Student: The site on this target includes a cysteine, the residue that gives the CHAP family its first letter. The target is a CHAP domain-containing protein from Phycicoccus: MTHVQNARPDRRSILGLGLGAAATAVTLPMLTAEPALAVSAADPVNDYPYKNSAVDQVDRWNFYTRECTSFVAWRLNRRNGISFNNYWRGVHWGNASNWINAAQQAGLRVNRTPRVGAVGVPDGHGHVAWVNRVRADGRISFEEYNWSPAYAYNHRRTAPSGWRYIHFPG

The starting design is a 64-residue minibinder: MPYSDPLERLVDPSGRTIRIYADADNAYVVDRDTREELLRFPYRDLPRILRRLRRRGFTLKPPI

Backbone model:
């Protein structure tokens, strides 16, 4: 309501109830506002703060450095804008193989529909990757760490069947 | 096959670190630093292999 119209009248309860009052203020620009969607596509880049650390150090989100979980924690903070860490929403996220269970305990939607900003979990592998683009042809682009090459950044485009997606706020 | 997040991280008294990975059919012992596959075996054998590793002085590295 705030940016829609700056209704200045002193009409209190009745104005607040009037649907038509919003119309003079708003012809409803707010009624035509696009719903907020997931994070927009973002350019792939190895901006990971721990890219030069030793393996098995502990990052600021309480994950092991240069692992897939640490990189995804970075993306969730940097791109989704949430204060994610290994204990987010009172859930211990732990190794990537636990993230579907953790997401369900945290009340997040898990499905097979990709969106930018979701975390992809491939069936049968303990791995997490961050979705940076969903292409019009249905292919998915991921940014990730420690898939291939070992302990390092990767950006891949793929149409692998057998992914689940964890949907985070932001 | 790429190895990302392990099922287990183990360390021996000298600090040698290995990781356990698995898929639907097999489990794997992998050197952390070189990524060399040291052993591959049917998943059902994992408890036996873990006991052998423990007898050799490997212990689980605690999760964080």
């Amino acid at each position: 309501m705030t940016h829609v119209q700056n209704a200045r009248p002193d009409r209190r309860s009745i104005l607040g109830l009037g649907l038509g009052a919003a119309a003079t203020a708003v012809t409803l620009p707010m009624l035509t506002a696009e719903p907020a969607l997931a994070v927009s596509a973002a350019d792939p880049v190895n901006d990971y703060p721990y890219k030069n650390s030793a393996v098995d150090q502990v990052d600021r989100w309480n994950f092991y450095t240069r692992e897939c979980t640490s990189f995804v924690a970075w993306r969730l903070n940097r791109r989704n804008g949430i204060s994610f860490n290994n204990y987010w929403r009172g859930v211990h996220w732990g190794n990537a193989s636990n993230w579907i269970n953790a997401a369900q305990q945290a009340g997040l939607r898990v499905n097979r529909t990709p969106r930018v900003g979701a975390v992809g979990v491939p069936d049968g592998h303990g791995h997490v990757a961050w979705v940076n683009r969903v292409r019009a042809d249905g292919r998915i682009s991921f940014e990730e760490y420690n898939w291939s090459p070992a302990y390092a950044y990767n950006h891949r485009r793929t149409a692998p069947s057998g992914w689940r997606y964890i949907h985070f706020p932001g | 096959m790429p190895y990302s997040d392990p099922l287990e991280r183990l360390v021996d008294p000298s600090g040698r670190t290995i990781r356990i990975y698995a898929d639907a059919d097999n489990a794997y012992v992998v050197d952390r630093d070189t990524r060399e596959e040291l052993l591959r075996f049917p998943y059902r054998d994992l408890p036996r292999i873990l006991r052998r590793l423990r007898r050799r002085g490997f212990t689980l590295k605690p999760p964080i």

Tutor: Every structure and outcome we discuss is a computed prediction, plausible but not verified by measurement. Each variant carries substitutions in the binder and is compared with the parent, the best design so far.

Student: What does P6T/L7Y do? Binder P6, in a loop, and L7, on the first strand, only graze target N95.

Tutor: It is predicted to impair binding. The variant has no reliable placement, and such faint original contacts do not explain why.

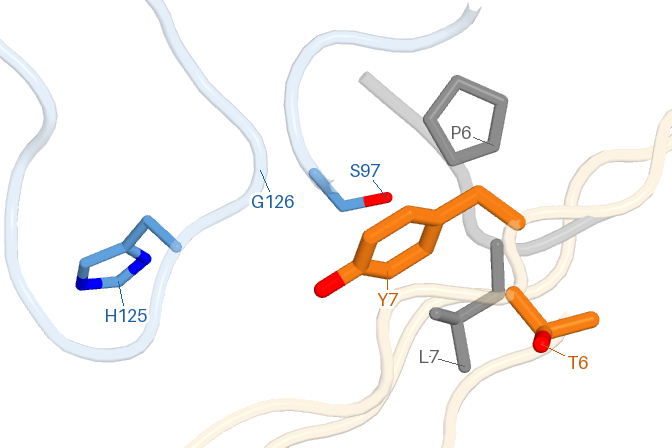
P6T/L7Y is overlaid on the parent's pose near target S97, H125 and G126, with old side chains gray, new ones orange and target residues blue. Only one of the repeated predictions is pictured each time, with dashes for its possible hydrogen bonds; the text goes by what most predictions agree on, which may be fewer bonds.

Student: And R9E/D23E? Binder R9, on the first strand, forms a salt bridge with target E67, lies against Y64 and hydrogen-bonds to N95. Binder D23, in a loop, has no lasting contact.

Tutor: This is expected to be a much weaker binder, with no clear pose. A carboxylate facing target E67 would probably be repelled, though the two substitutions are not separated.

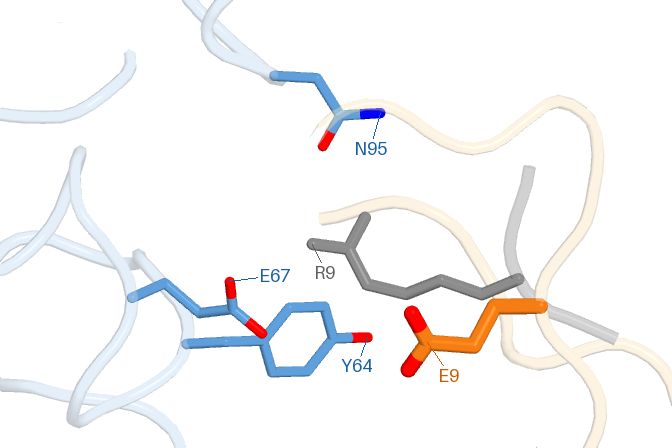
R9E is shown with target Y64, E67 and N95.

Student: What about the loop substitutions T59E/K61R? Binder T59 has no regular partner, while K61 pairs with target D56.

Tutor: The modelled interaction is essentially unchanged, so the parent stays. Binder E59 finds no partner either, R61 keeps the salt bridge, and R19 adds a hydrogen bond to target Y151. Either positive side chain seems to do the same job at 61.

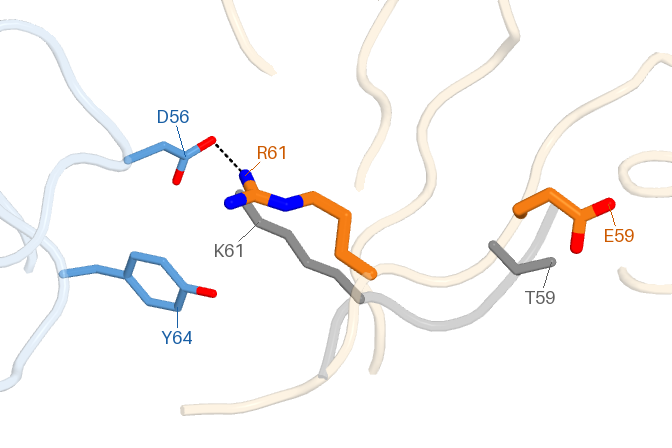
T59E/K61R is shown with target D56 and Y64.

Student: R9N/K61I replaces binder residues that pair with target E67 and D56, respectively. How does it fare?

Tutor: It is expected to hurt, and its position on the target is uncertain. Losing R9's contacts may be responsible, but the isoleucine could also contribute.

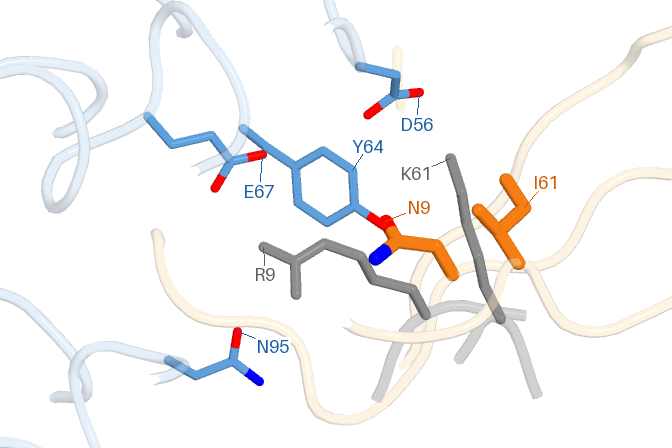
R9N/K61I is shown with target D56, Y64, E67 and N95.

Student: What happens with D5N/T17R? Binder loop residue D5 nestles against target N95, A96 and G126, hydrogen-bonding to the backbones of A96, S97 and G126. Binder T17, on the second strand, just brushes target D56.

Tutor: The modelled interaction gets stronger, and this becomes the parent. Binder N5 keeps the bonds to target A96 and G126, loses the one to S97, hydrogen-bonds to E67 and touches the cysteine, C68. Binder R17 still only brushes target D56, and R19 gains a bond to target Y151. An amide can donate a hydrogen bond to glutamate where a carboxylate cannot, which may explain part of the gain.

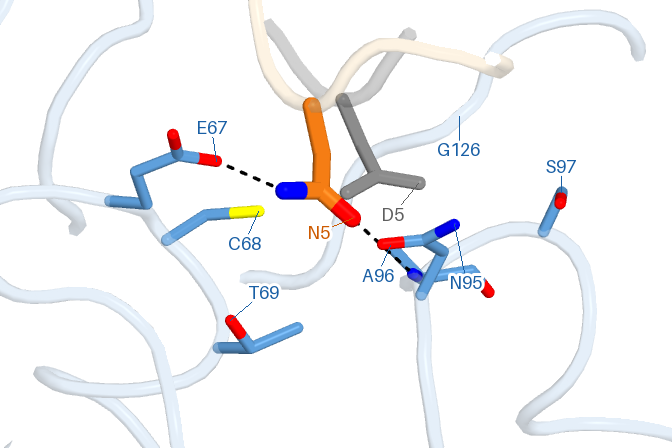
D5N is shown with target E67, C68, T69, N95, A96, S97 and G126.

Student: N5A/I64R changes that asparagine and the binder's terminal I64, which rests on target V58, N62, F63 and Y64 while its backbone bonds to N86 and H92. What follows?

Tutor: The pair is computed to be strongly unfavorable, leaving no dependable pose. Alanine lacks the amide, and arginine may suit that largely nonpolar patch poorly. Either could be the cause.

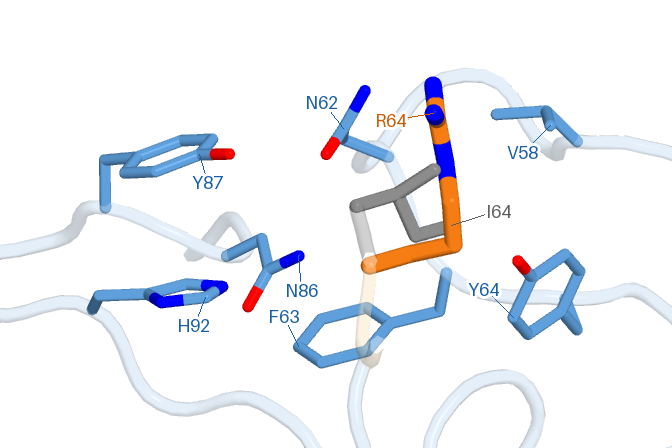
I64R is shown with target V58, N62, F63, Y64, N86, Y87 and H92.

Student: And S4Q/K61M? Binder loop residue S4 hydrogen-bonds to target H127 and N146, and K61 contacts target D56 and Y64.

Tutor: It is predicted to impair binding severely, and the binder has no settled placement. Glutamine may be too long for serine's niche, although its effect is not isolated.

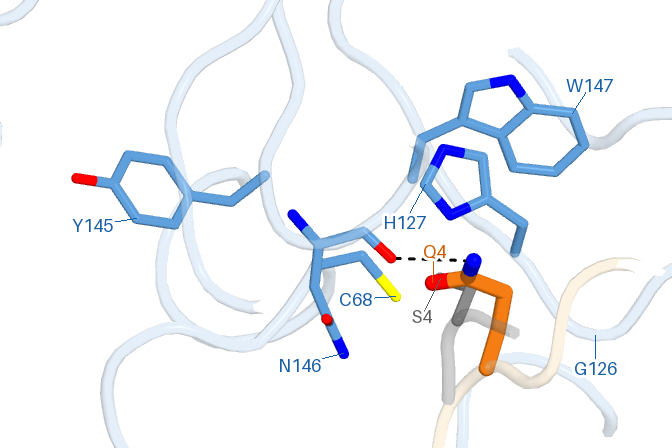
S4Q is shown with target C68, G126, H127, Y145, N146 and W147.

Student: What of R9M/R19Q? Binder R9 pairs with target E67, while R19, on the second strand, bridges target D56 and E67 and bonds to Y151.

Tutor: The modelled interaction gets far weaker, with no trustworthy pose. The likely reason is that neither replacement can balance those acidic residues.

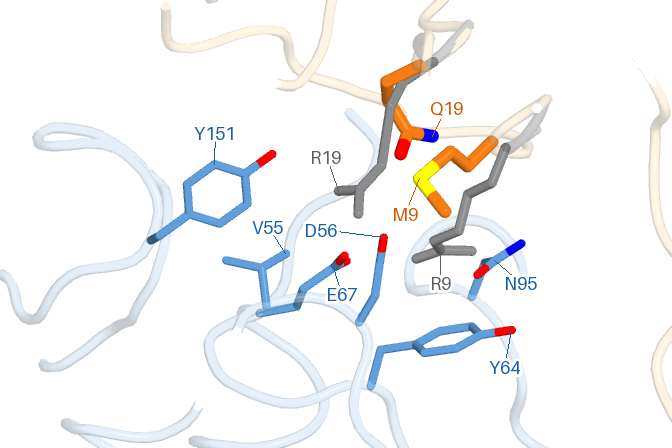
R9M/R19Q is overlaid on the parent's pose near target V55, D56, Y64, E67, N95 and Y151.

Student: How about M1L alone? Binder M1 makes only glancing contact with target H125.

Tutor: It is expected to hurt. The leucine does settle against target H125, so the contacts do not account for the result.

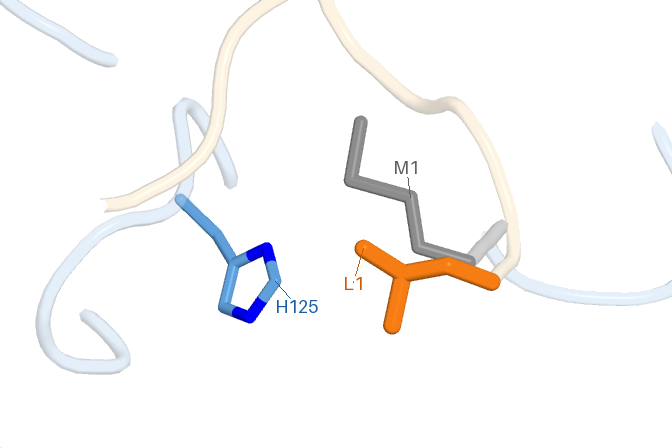
M1L is shown with target H125.

Student: And K61L alone? This binder lysine forms a salt bridge with target D56 and leans on target Y64.

Tutor: This is expected to be a much stronger binder, and it becomes the parent. Leucine lies against both residues. Binder R17 now forms a salt bridge with target D56, binder R35 bonds to the backbone of target W147, and binder R32 loses its packing against D56. Leucine plausibly supplies a nonpolar surface while R17 takes over the charge pairing.

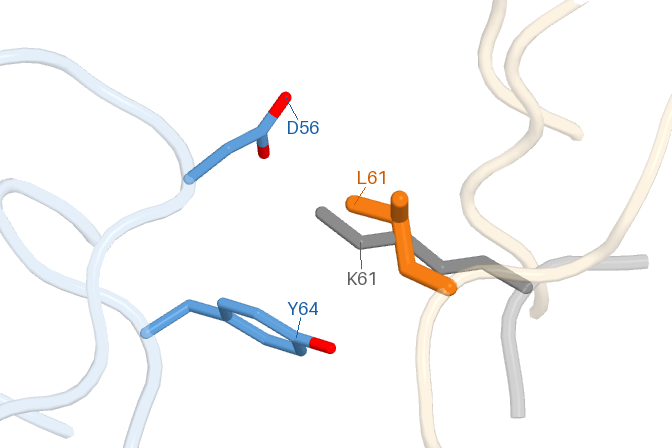
K61L is shown with target D56 and Y64.

Student: What does E36R/I64Y do? Binder E36, in a loop, has no persistent contact. Binder I64 sits on target N62, F63 and Y64, with a backbone bond to H92.

Tutor: It is predicted to improve binding, and both substitutions carry forward. Binder Y64 rests on target V58 and Y64, with backbone bonds to N86 and H92, while binder R36 remains unengaged. Binder M1 gains contact with target H125, and R35 loses a bond to target N146. The tyrosine's packing is the likelier contributor, but it is not tested alone.

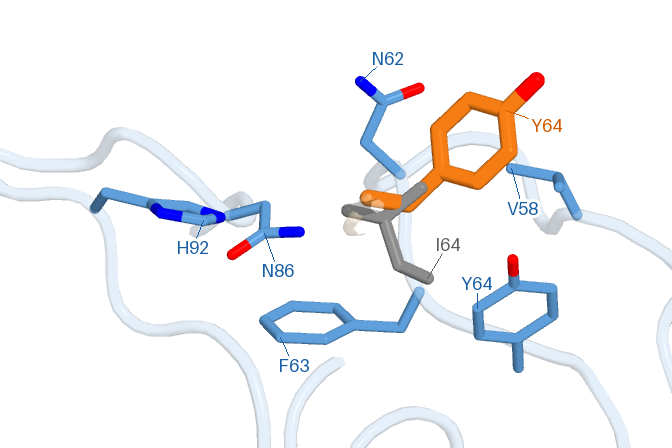
I64Y is shown with target V58, N62, F63, Y64, N86 and H92.

Student: What about reverting with N5D? Binder N5 bonds to target E67, A96 and G126 and touches C68 and N95.

Tutor: That is computed to be highly unfavorable. Aspartate bonds to target S97 but loses E67 and C68, and binder M1, S4 and L7 also lose contacts. This single substitution shows a preference for the amide, probably because target E67 repels a nearby negative charge.

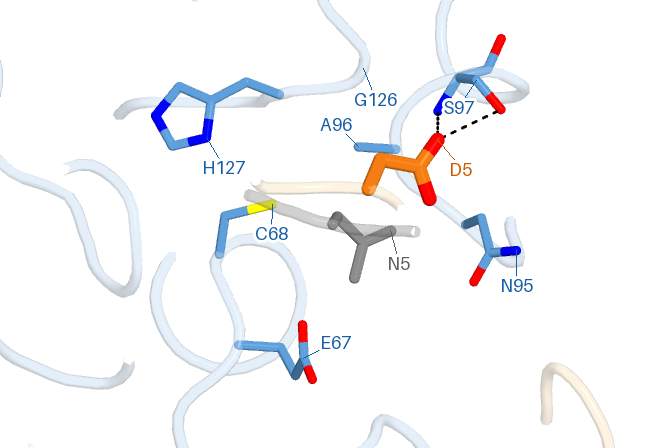
N5D is shown with target E67, C68, N95, A96, S97, G126 and H127.

Student: And R19K/R32Y? Binder R19 bridges target D56 and E67. Binder loop residue R32 pairs with target D56, touches V55 and bonds through its backbone to Y151.

Tutor: The modelled interaction gets much weaker, and the binder shifts. Its K19 reaches target D56 and Y151 but not E67, its Y32 merely rests on D56, and its R17 loses a salt bridge. Arginine's broad charged group may be needed to span both acids, though the change at 32 could matter as much.

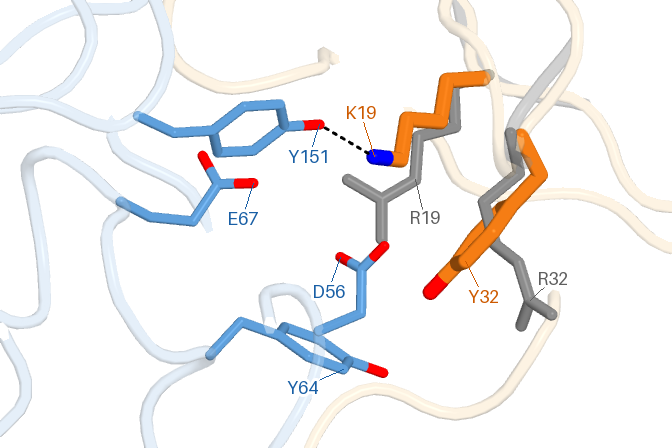
R19K/R32Y is shown with target D56, Y64, E67 and Y151, with the parent overlaid on the new pose.

Student: How does R17F/P63G fare? Binder R17 pairs with target D56, and binder P63, in the terminal loop, has no stable partner.

Tutor: Predicted binding is about the same, so the parent is kept. Binder F17 skims target D56, G63 skims target H92, and binder Y64 loses its bond to H92. The salt bridge from 17 appears dispensable, at least in this combination.

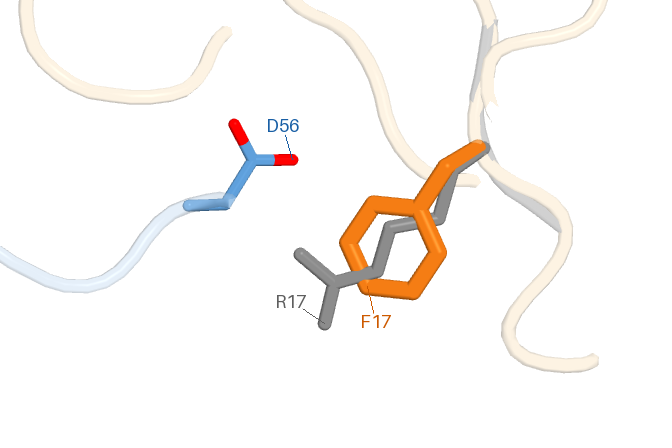
R17F is shown with target D56, with the parent overlaid on the new pose.

Student: What about M1H/R9N? Binder M1 lies against target H125 and W147. Binder R9 now bridges target D56 and E67, besides contacting Y64 and N95.

Tutor: It is expected to hurt greatly, and no convincing pose emerges. Every variant lacking R9 does worse, which suggests that it matters, although each carries a second substitution.

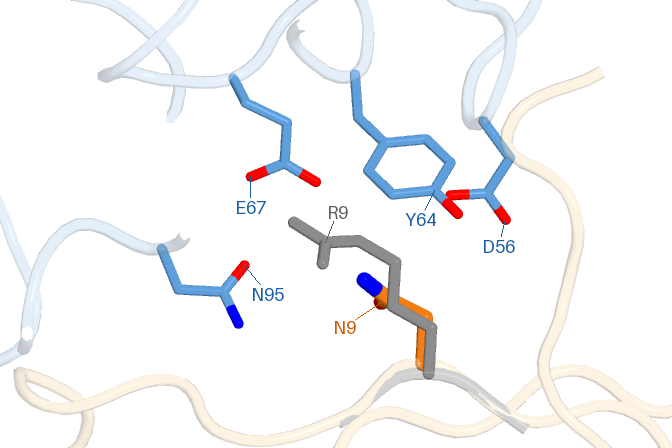
R9N is overlaid on the parent's pose near target D56, Y64, E67 and N95.

Student: And R32Q/Y64E? Binder R32 pairs with target D56, and binder Y64 covers target V58 and Y64.

Tutor: This is expected to be a far weaker binder, with an unresolved placement. It removes a positive charge and trades a ring for a negative charge, both probably poor matches for this acidic and aromatic surface.

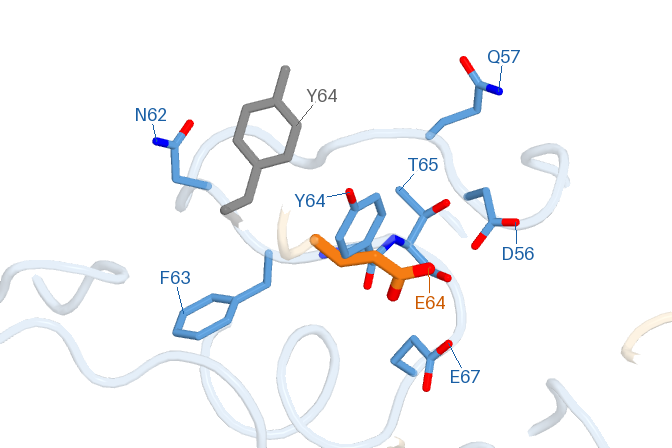
Binder Y64E is overlaid on the parent's pose near target D56, Q57, N62, F63, Y64, T65 and E67.

Student: What does P2Y/L7Y do? Binder loop residue P2 sits on target W147, and the backbone of binder L7 bonds to target N95.

Tutor: It is predicted to impair binding sharply. Binder Y2 touches target W147 and S148, Y7 touches target S97 in place of the N95 bond, and M1 leaves target H125. The bulky rings may disturb the fit of this segment.

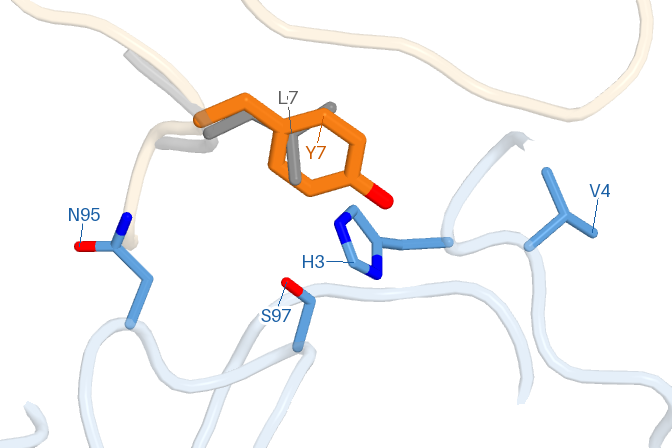
L7Y is shown with target H3, V4, N95 and S97.

Student: And R17E, at the binder arginine that pairs with target D56?

Tutor: The substitution is computed to be very unfavorable, with no well-defined pose. Since the variant with phenylalanine here is tolerated, repulsion from target D56 is a better explanation than the missing salt bridge alone.

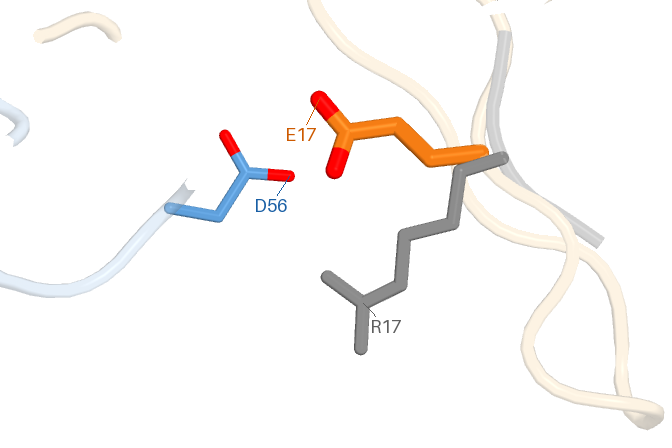
R17E is overlaid on the parent's pose near target D56.

Student: Which design comes out best overall?

Tutor: D5N/T17R/E36R/K61L/I64Y, which is expected to be a much stronger binder than the start and has a confidently predicted interface. Its sequence is: MPYSNPLERLVDPSGRRIRIYADADNAYVVDRDTRRELLRFPYRDLPRILRRLRRRGFTLLPPY

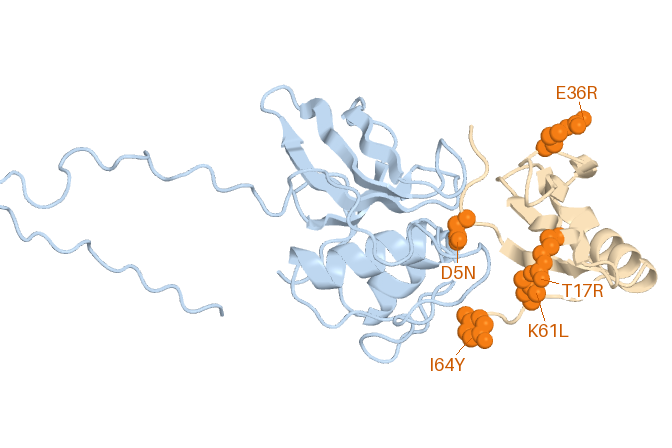
The final complex shows the target in pale blue and the binder in pale orange, with side chains that differ from the start as orange spheres.

Student: So what does this target want from a binder?

Tutor: The predictions favor arginines at binder positions 9, 19 and 32 around target D56 and E67, though that evidence comes from paired substitutions. Position 17 can hold arginine or, apparently, phenylalanine. Position 5 favors asparagine, a neutral hydrogen-bond donor beside target C68 and E67. At 61, leucine is preferred to lysine when R17 is present, and at 64, a large uncharged side chain such as tyrosine seems to suit target V58 and Y64.

They also favor keeping binder M1, P2 and the small S4 against target H125, W147 and H127. The clearest things to avoid are negative charges at binder positions 5 and 17. Paired substitutions also argue against extra bulk at 2, 4 and 7, and against a charged side chain at 64.